# Fitting a minibinder to an AMMECR1 domain

Let's begin with a cysteine. It sits on a strand of our target, an AMMECR1 domain-containing protein from Lentisphaerota, and the tail of a 71-residue minibinder lies against it.

Here is the target: MDNNRFSPEERRQLLNFVRQVITSHLCNGELPEIPAIPHLSEPGACFVTLKDFSGNLRGCIGNIEAFEPLGENLIRNAVNAATEDPRFPAVDWEEFSECTLELSILTSAKPIASPEEFVVGRDGIILRAANRGAVFLPQVAPEQHWDRETTLTYLARKAGLPADAWRNADARLFTFQAEVFGE

And here is the starting binder: MSEEEYKRRFRRLLGELMEELIREAGMSRERAEKQRRMMEKYVVDFNIERVKKVRTVDDAFDLYLLFLPSF

This is the structural model for those sequences.
């Protein structure tokens, strides 16, 4: 079960808010006010994802740990996904007008004792080992059609580690869930 | 090697990777082509230092993984 905190109308308002944040940033305008929606003044963590017209990743930045109100974290990650993802150049307004947005509102990450506790499709997954780490959001493995072992293997490689690093005794795995919705 | 030589090698290896994912991992040809175009558009030009390190199809796959959500 997704951890749904927002109604369909509230989800549309959040997507519109994030679009306005990015538009204002790109056009040197004033940021919009954070909408009066439940939970935005509570600590929260999110990822903001931009996809291009073809549906390909264009930027995706977020936080795992909640260190500020969710509304503020939405603003931060919206701007950073659009302009500070080091894999991509910053979008300009014209390109952004053709992008779609997806929001992932996270639960707190929890350590798991074994890989079997990671459920593909339900959970996002984090690997930490040897001062390295990587994360896959919950939608990634299903979209790629990966099973659990494949996902963990590729997570290790994404972290720059050997493919089997997730099996090591010093590897730390964490799961989280996300309420995921997009335009 | 010049930057253009690195880019040509990467495009070849990326093409080989996409065919391998279609054949071995069941990726649809449509999805593979979209992914290949995204990586050619953004990785080749804006990640040249990462591209210079790609010598094999396996190296290209590591870069593919880096370009999945999130950063």
């Amino acid at each position: 079960m997704d951890n749904n905190r927002f109604s369909p109308e509230e989800r549309r308002q959040l997507l519109n808010f994030v679009r306005q944040v990015i538009t204002s940033h790109l056009c040197n305008g004033e940021l919009p006010e954070i909408p009066a929606i439940p939970h935005l003044s509570e600590p929260g963590a999110c990822f903001v994802t931009l996809k291009d017209f073809s549906g390909n990743l264009r930027g995706c930045i977020g936080n795992i740990e909640a260190f500020e109100p969710l509304g503020e974290n939405l603003i931060r990650n919206a701007v950073n996904a659009a302009t500070e993802d080091p894999r991509f150049p910053a979008v300009d307004w014209e390109e952004f007008s053709e992008c779609t947005l997806e929001l992932s509102i996270l639960t707190s990450a929890k350590p798991i004792a074994s890989p079997e506790e990671f459920v593909v499709g339900r959970d996002g997954i984090i690997l930490r080992a040897a001062n390295r780490g990587a994360v896959f959001l919950p939608q990634v493995a299903p979209e790629q059609h990966w099973d659990r072992e494949t996902t963990l293997t590729y997570l290790a490689r994404k972290a720059g580690l050997p493919a089997d690093a997730w099996r090591n005794a010093d590897a730390r795995l964490f799961t989280f869930q996300a309420e995921v919705f997009g335009e | 090697m010049s930057e253009e030589e690195y880019k040509r090698r990467f495009r070849r290896l990326l093409g080989e990777l996409m065919e391998e994912l279609i054949r071995e991992a069941g990726m649809s040809r449509e999805r593979a082509e979209k992914q290949r175009r995204m990586m050619e558009k953004y990785v080749v030009d804006f990640n040249i230092e990462r591209v210079k390190k790609v010598r094999t199809v396996d190296d290209a796959f590591d870069l593919y993984l880096l370009f999945l959500p999130s950063f």

Every structure and every effect on binding that follows is computed, not measured.

That cysteine is target C60, and it meets binder residues P69, S70 and F71. The binder's second helix runs past target N56, R58 and P89, while its fourth faces target Q144, W146, Y154 and R157. We compare each mutant with the template, the best design so far, from which it is made.

## N47->K and P69->F

First up are N47->K and P69->F: probably looser than the template, says the prediction. Loop residue 47 moves its hydrogen bond from the backbone of target R87 to that of P86. In the tail, F69 trades target L57 and C60 for T49, L137 and Q139, and binder L68 loses its backbone bond to target R87. The larger ring may displace the tail, though either substitution could be responsible.

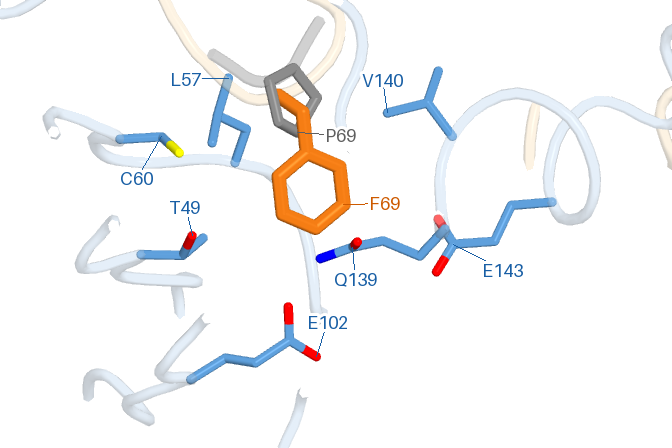
P69->F, with the old side chain gray, the new one orange, and target residues including T49, C60 and V140 blue. Each close-up shows one of several predicted models, with close polar atoms joined by dashes; the discussion ignores those that don't recur across predictions.

## Y42->Q, N47->D and D58->W

Once Y42->Q, N47->D and D58->W are introduced, the predicted interaction weakens sharply. No reliable arrangement of the complex emerges, so we can only consider what is given up. In the template, Y42 hydrogen-bonds to target R58 and E95, N47 bonds to the backbone of target R87, and D58 forms a salt bridge with target R157. We cannot tell which matters most.

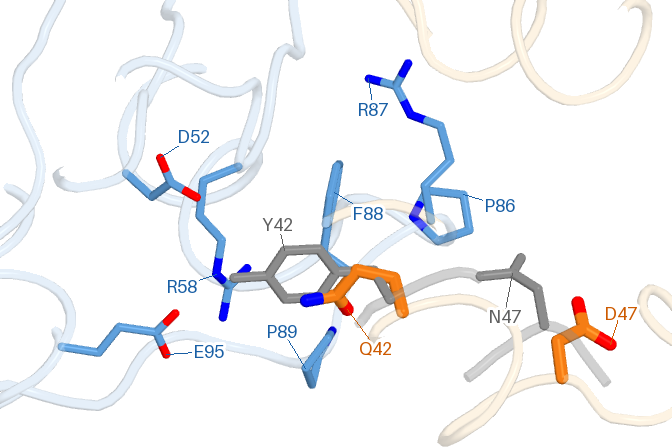
Y42->Q and N47->D, with target R58, R87, F88 and E95.

## F71->W

Now we look at F71->W, and the predicted call is little change in binding. The terminal residue keeps its backbone-to-backbone hydrogen bond with target C60 and its contact with I61, but no longer rests against P86 and R87. The larger ring seems to bring no net gain here, and the template stays.

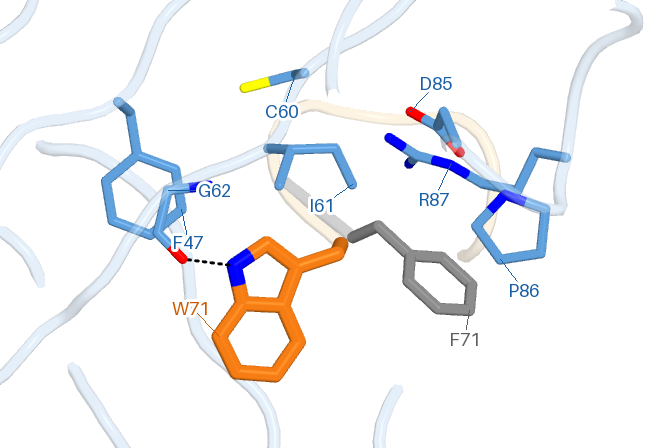
F71->W, with target C60, I61, P86 and R87.

## S70->P and F71->W

Together, S70->P and F71->W leave us with a stronger predicted binder. Like serine, P70 contacts target F47 and C60 and bonds through its backbone to K158, but it also reaches V135, F136 and L137. W71 keeps the contacts F71 had. Since tryptophan alone changes little, proline appears to make the difference, plausibly by filling a hydrophobic recess and stiffening the tail. This mutant becomes the template.

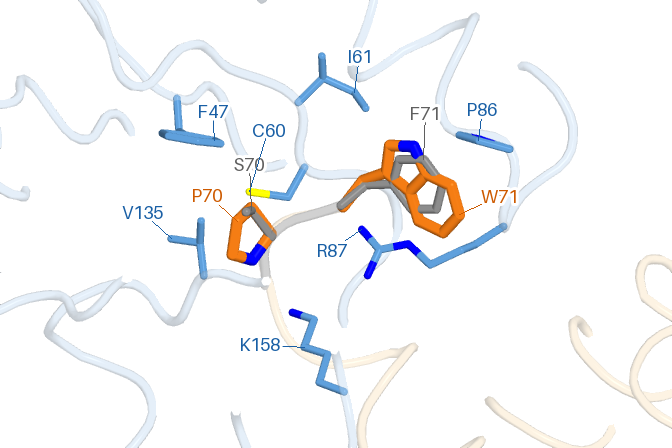
S70->P and F71->W, with target F47, C60, I61 and V135.

## Q35->R and N47->Q

Next come Q35->R and N47->Q: in the prediction, probably indistinguishable from the template. Position 35, in the second helix, only grazes target N56 with either side chain. Q47 bonds to the backbone of target P86 as well as R87, but that brings no evident benefit, and we keep neither substitution.

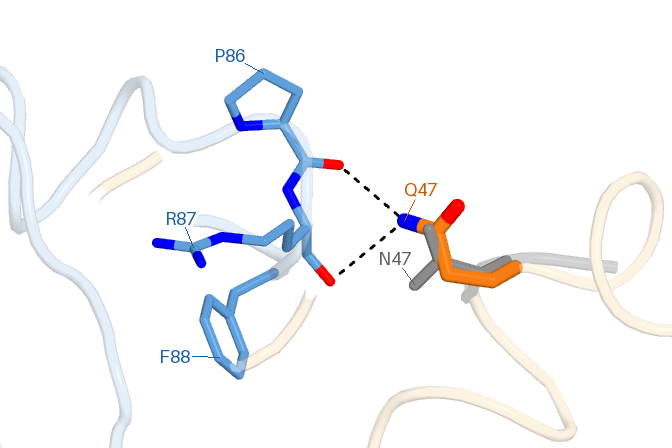
N47->Q, with target P86, R87 and F88.

## E3->D, V44->P and N47->Q

With E3->D, V44->P and N47->Q in place, the modelled interaction strengthens. Positions 3 and 44, in the first and second helices, make no lasting target contact before or after, and Q47 merely brushes target P86 and R87 where asparagine had a hydrogen bond. Elsewhere, binder M38 gains contact with target F88. Proline might reshape the end of its helix, but the contacts don't settle the cause. All three enter the template.

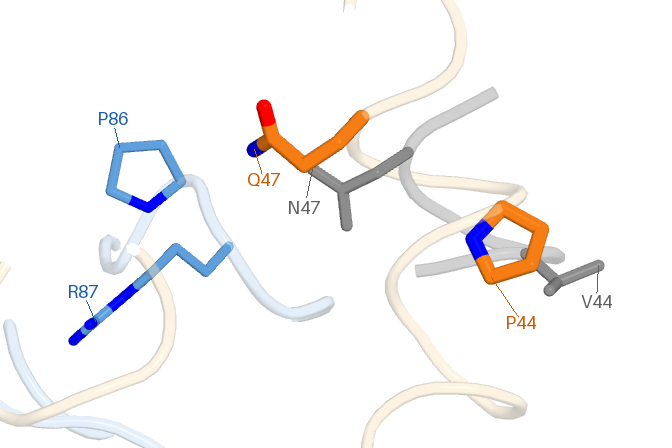
N47->Q and V44->P, with target P86 and R87.

## Q47->N and W71->F

We turn to Q47->N and W71->F, where the predicted call is reduced binding. N47 recovers its bond to the backbone of target R87, F71 keeps the same partners as tryptophan, and binder R31 gains a hydrogen bond to target Q144. These contacts don't explain the decline. The template stands.

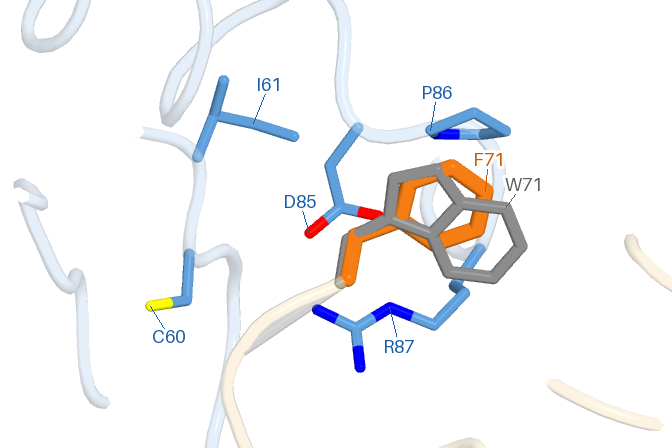
W71->F, with target C60, I61, P86 and R87.

## Y64->G, F67->W and L68->M

Y64->G, F67->W and L68->M leave the binder much weaker in the prediction. In the template, Y64 bonds to target Q144, F67 lies against target R87 and F88, and L68 nestles among target F136, Q144 and W146. The mutant docks differently, with W67 at target I61 and M68 at target G133. Glycine may loosen the fourth helix while the other substitutions alter its fit.

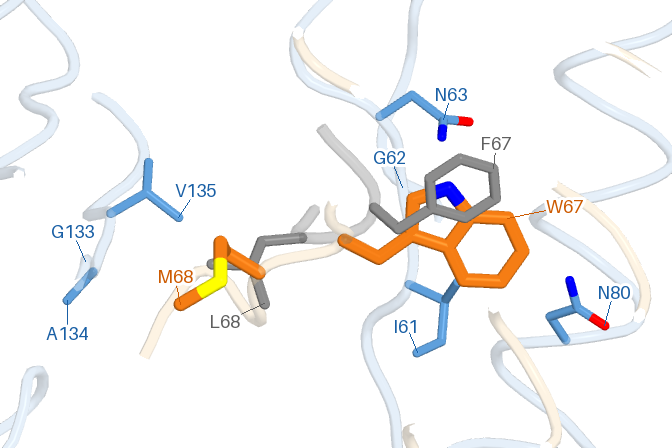
L68->M and F67->W, with the old binder laid onto the new pose near target I61 and G133.

## L68->K, P70->Y and W71->K

Consider L68->K, P70->Y and W71->K: expected to be far looser than the template. The binder finds no dependable placement. The old side chains meet largely hydrophobic surfaces, including target F136, F47 and I61. Lysines would be costly to bury there, and tyrosine may be too large for proline's recess.

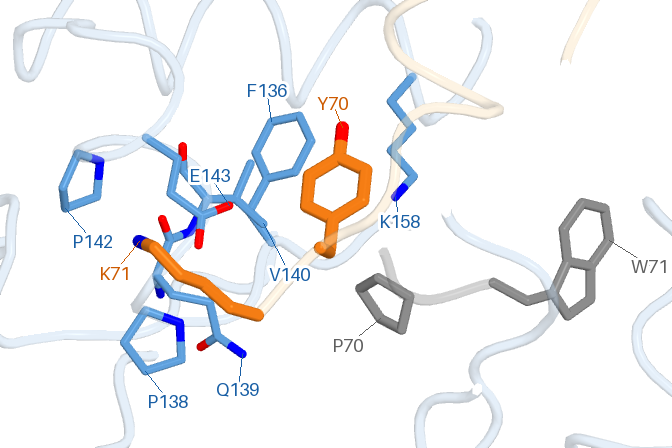
P70->Y and W71->K, with the mutant laid onto the earlier design's pose near target F136, V140 and K158.

## Y42->D and L65->Y

Once Y42->D and L65->Y go in, the computed interaction weakens greatly. The binder shifts to another position: D42 pairs with target R76, and Y65 meets target I64, I126 and R128. Gone are Y42's bonds to target R58 and E95 and L65's packing against target W146 and Y154. Aspartate probably cannot replace a ring that both packs and bonds, though crowding at 65 could also contribute.

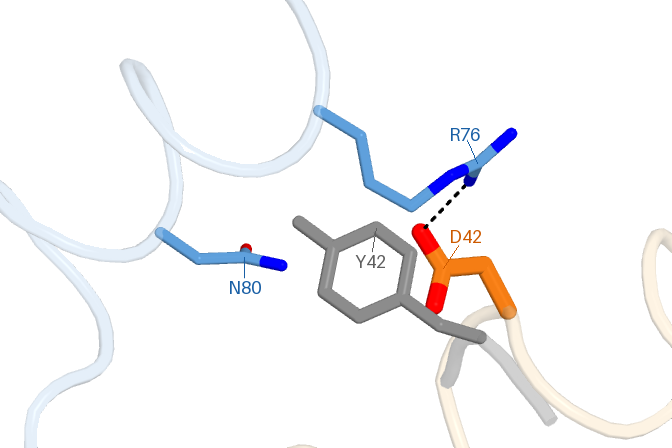
Y42->D, with the old binder laid onto the new pose near target R76 and N80.

## F46->V and L66->D

For F46->V and L66->D, the predicted call is a loss of affinity. At the end of the second helix, F46 rests on target P89, whereas the smaller valine meets R87. Binder position 66 keeps its backbone bond to target R87. Lost aromatic surface could be the cost, as could aspartate's poor fit to a helix.

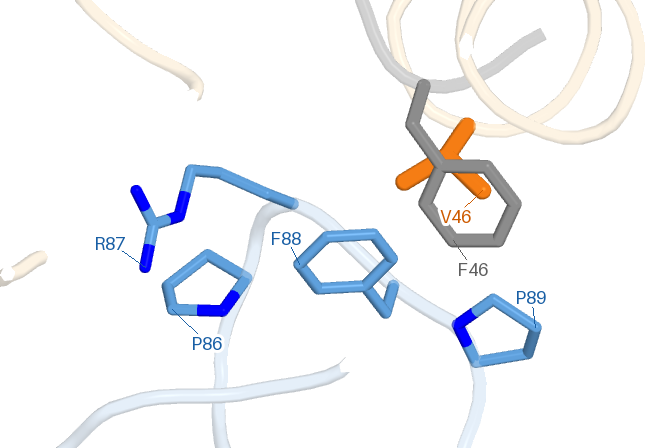
F46->V, with target P86, R87, F88 and P89.

## Y64->N

Y64->N alone makes for a weaker predicted binder. Tyrosine reaches from the fourth helix to lie against target Q144 and hydrogen-bond with it. Asparagine holds no stable contact, and binder L68 loses touch with target Q144 too. A polar group evidently isn't enough; this position seems to need reach.

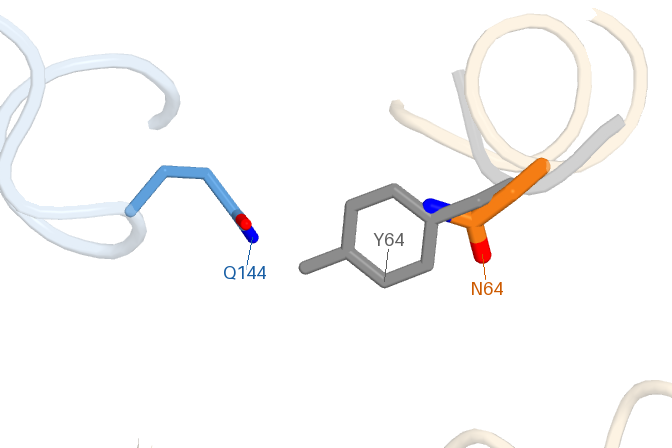
Y64->N, with target Q144.

## Q35->T and F61->Y

Now Q35->T and F61->Y: probably looser than the template, as modelled. T35 still only skims target N56. In the fourth helix, Y61 keeps target Y154 but loses R157. Meanwhile binder M38 loses target F88, and binder L68 gains target V140. The added hydroxyl may shift the ring, but we cannot separate the two substitutions.

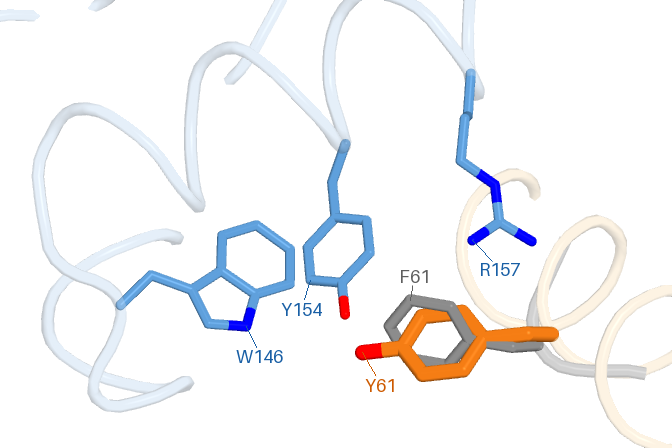
F61->Y, with target W146, Y154 and R157.

## L66->Q and W71->F

When L66->Q and W71->F are introduced, the predicted interaction weakens. Q66 keeps the backbone bond to target R87 and adds a hydrogen bond to the backbone of target K158, while F71 retains tryptophan's partners. The contacts offer no explanation, although this is another decline that includes the smaller terminal ring.

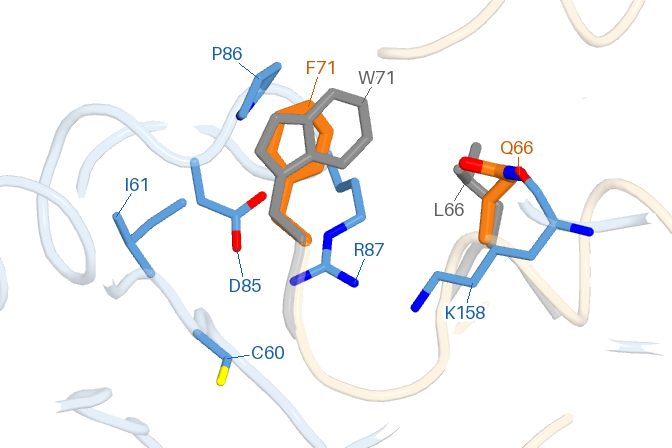
W71->F and L66->Q, with target C60, I61, R87 and K158.

## P69->G and W71->F

We look next at P69->G and W71->F, and the prediction is reduced binding. G69 gives up proline's packing against target L57, C60 and V140. Its backbone now bonds to target R87, while binder L68 loses both that bond and its contact with target F136. F71 loses target I61. A more flexible tail is a plausible cause, but the ring change may share the blame.

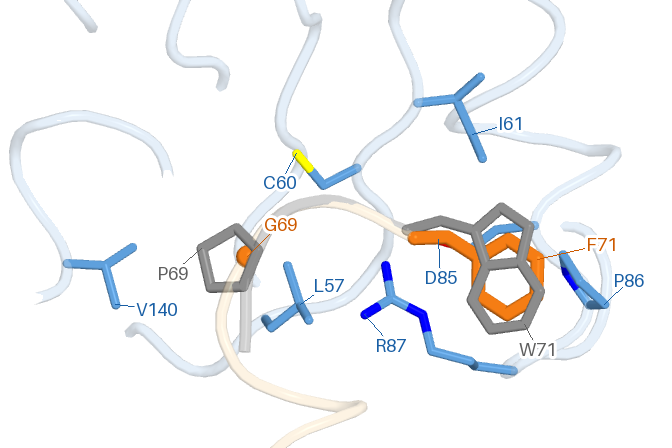
W71->F and P69->G, with target L57, C60, I61 and V140.

## P70->V

P70->V leaves the binder with far weaker predicted affinity. Valine keeps most of proline's partners, missing only target F136, but neighboring W71 loses its backbone-to-backbone bond with target C60. Both side chains are small and hydrophobic, which suggests that proline's value lies largely in how it shapes the backbone. P70 stays in the template.

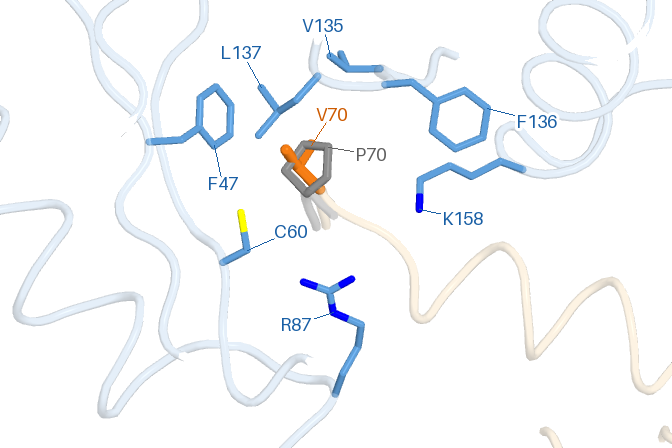
P70->V, with target F47, C60, V135 and F136.

## K34->T and Q35->R

Take K34->T and Q35->R: probably tighter than the template, by prediction. In the second helix, T34 keeps lysine's contact with target S54 and its backbone bond to N56, and adds another hydrogen bond to N56. R35 only grazes that target asparagine, and binder M38 loses target F88. Threonine's hydroxyl may suit this polar loop, though it is never tested alone. Both substitutions carry forward.

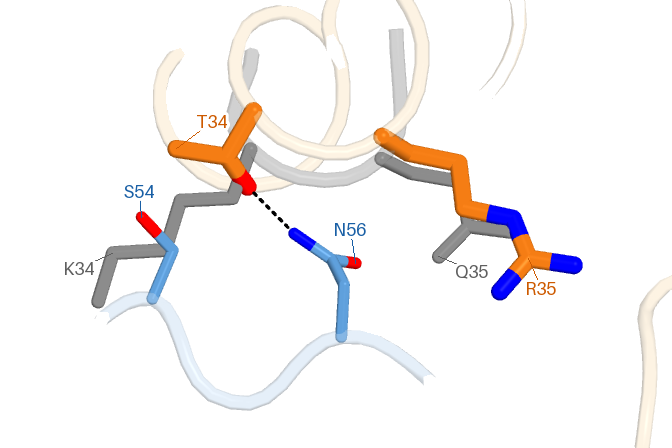
K34->T and Q35->R, with target S54 and N56.

## V43->A

Once V43->A is introduced, the modelled interaction strengthens. Neither side chain has a persistent target contact, so direct contacts cannot explain the gain. Alanine favors helices more than valine does, and it may help the second helix settle. This mutant becomes the template.

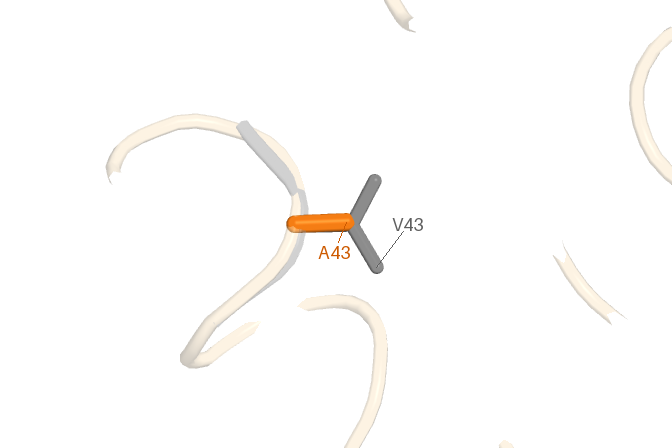
V43->A, with no target residue close enough to be drawn.

## What this target wants

That template is our best design overall: MSDEEYKRRFRRLLGELMEELIREAGMSRERAETRRRMMEKYAPDFQIERVKKVRTVDDAFDLYLLFLPPW

It carries E3->D, K34->T, Q35->R, V43->A, V44->P, N47->Q, S70->P and F71->W. Its predicted binding is far better than the starting binder's, and its interface is modelled with confidence.

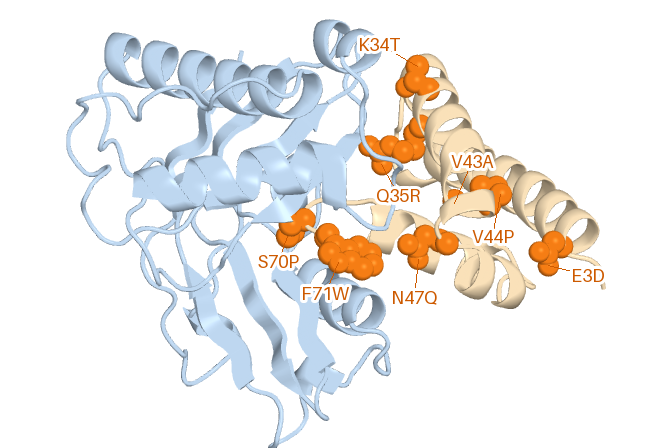
The whole final complex, with the target pale blue, the binder pale orange and side chains that differ from the start as orange spheres.

So what do the predictions favor? Above all, a well-shaped hydrophobic tail around the cysteine we began with. Binder L68 lies against target F136 and W146, P69 against target L57 and V140, and P70 against target F47, V135 and L137. An aromatic residue at binder position 71 covers target I61 while its backbone bonds to C60. Tryptophan looks preferable alongside P70, although that comparison always involves another substitution.

Along the helices, the predictions favor keeping tyrosines that both pack and bond: Y42 at target R58 and E95, and Y64 at target Q144. The best design also retains hydrophobic F46, F61, L65 and F67, with acidic D58 and D62 facing target R157. Polar T34 and R35, favored as a pair, both bond to target N56 in the final complex. Away from the contacts, alanine is preferred over valine at binder position 43.

The predictions argue against valine at binder position 70 and asparagine at 64. With less certainty, because those substitutions come in groups, they also discourage lysine or glycine in the tail, large rings in place of its prolines, and smaller polar residues in place of Y42.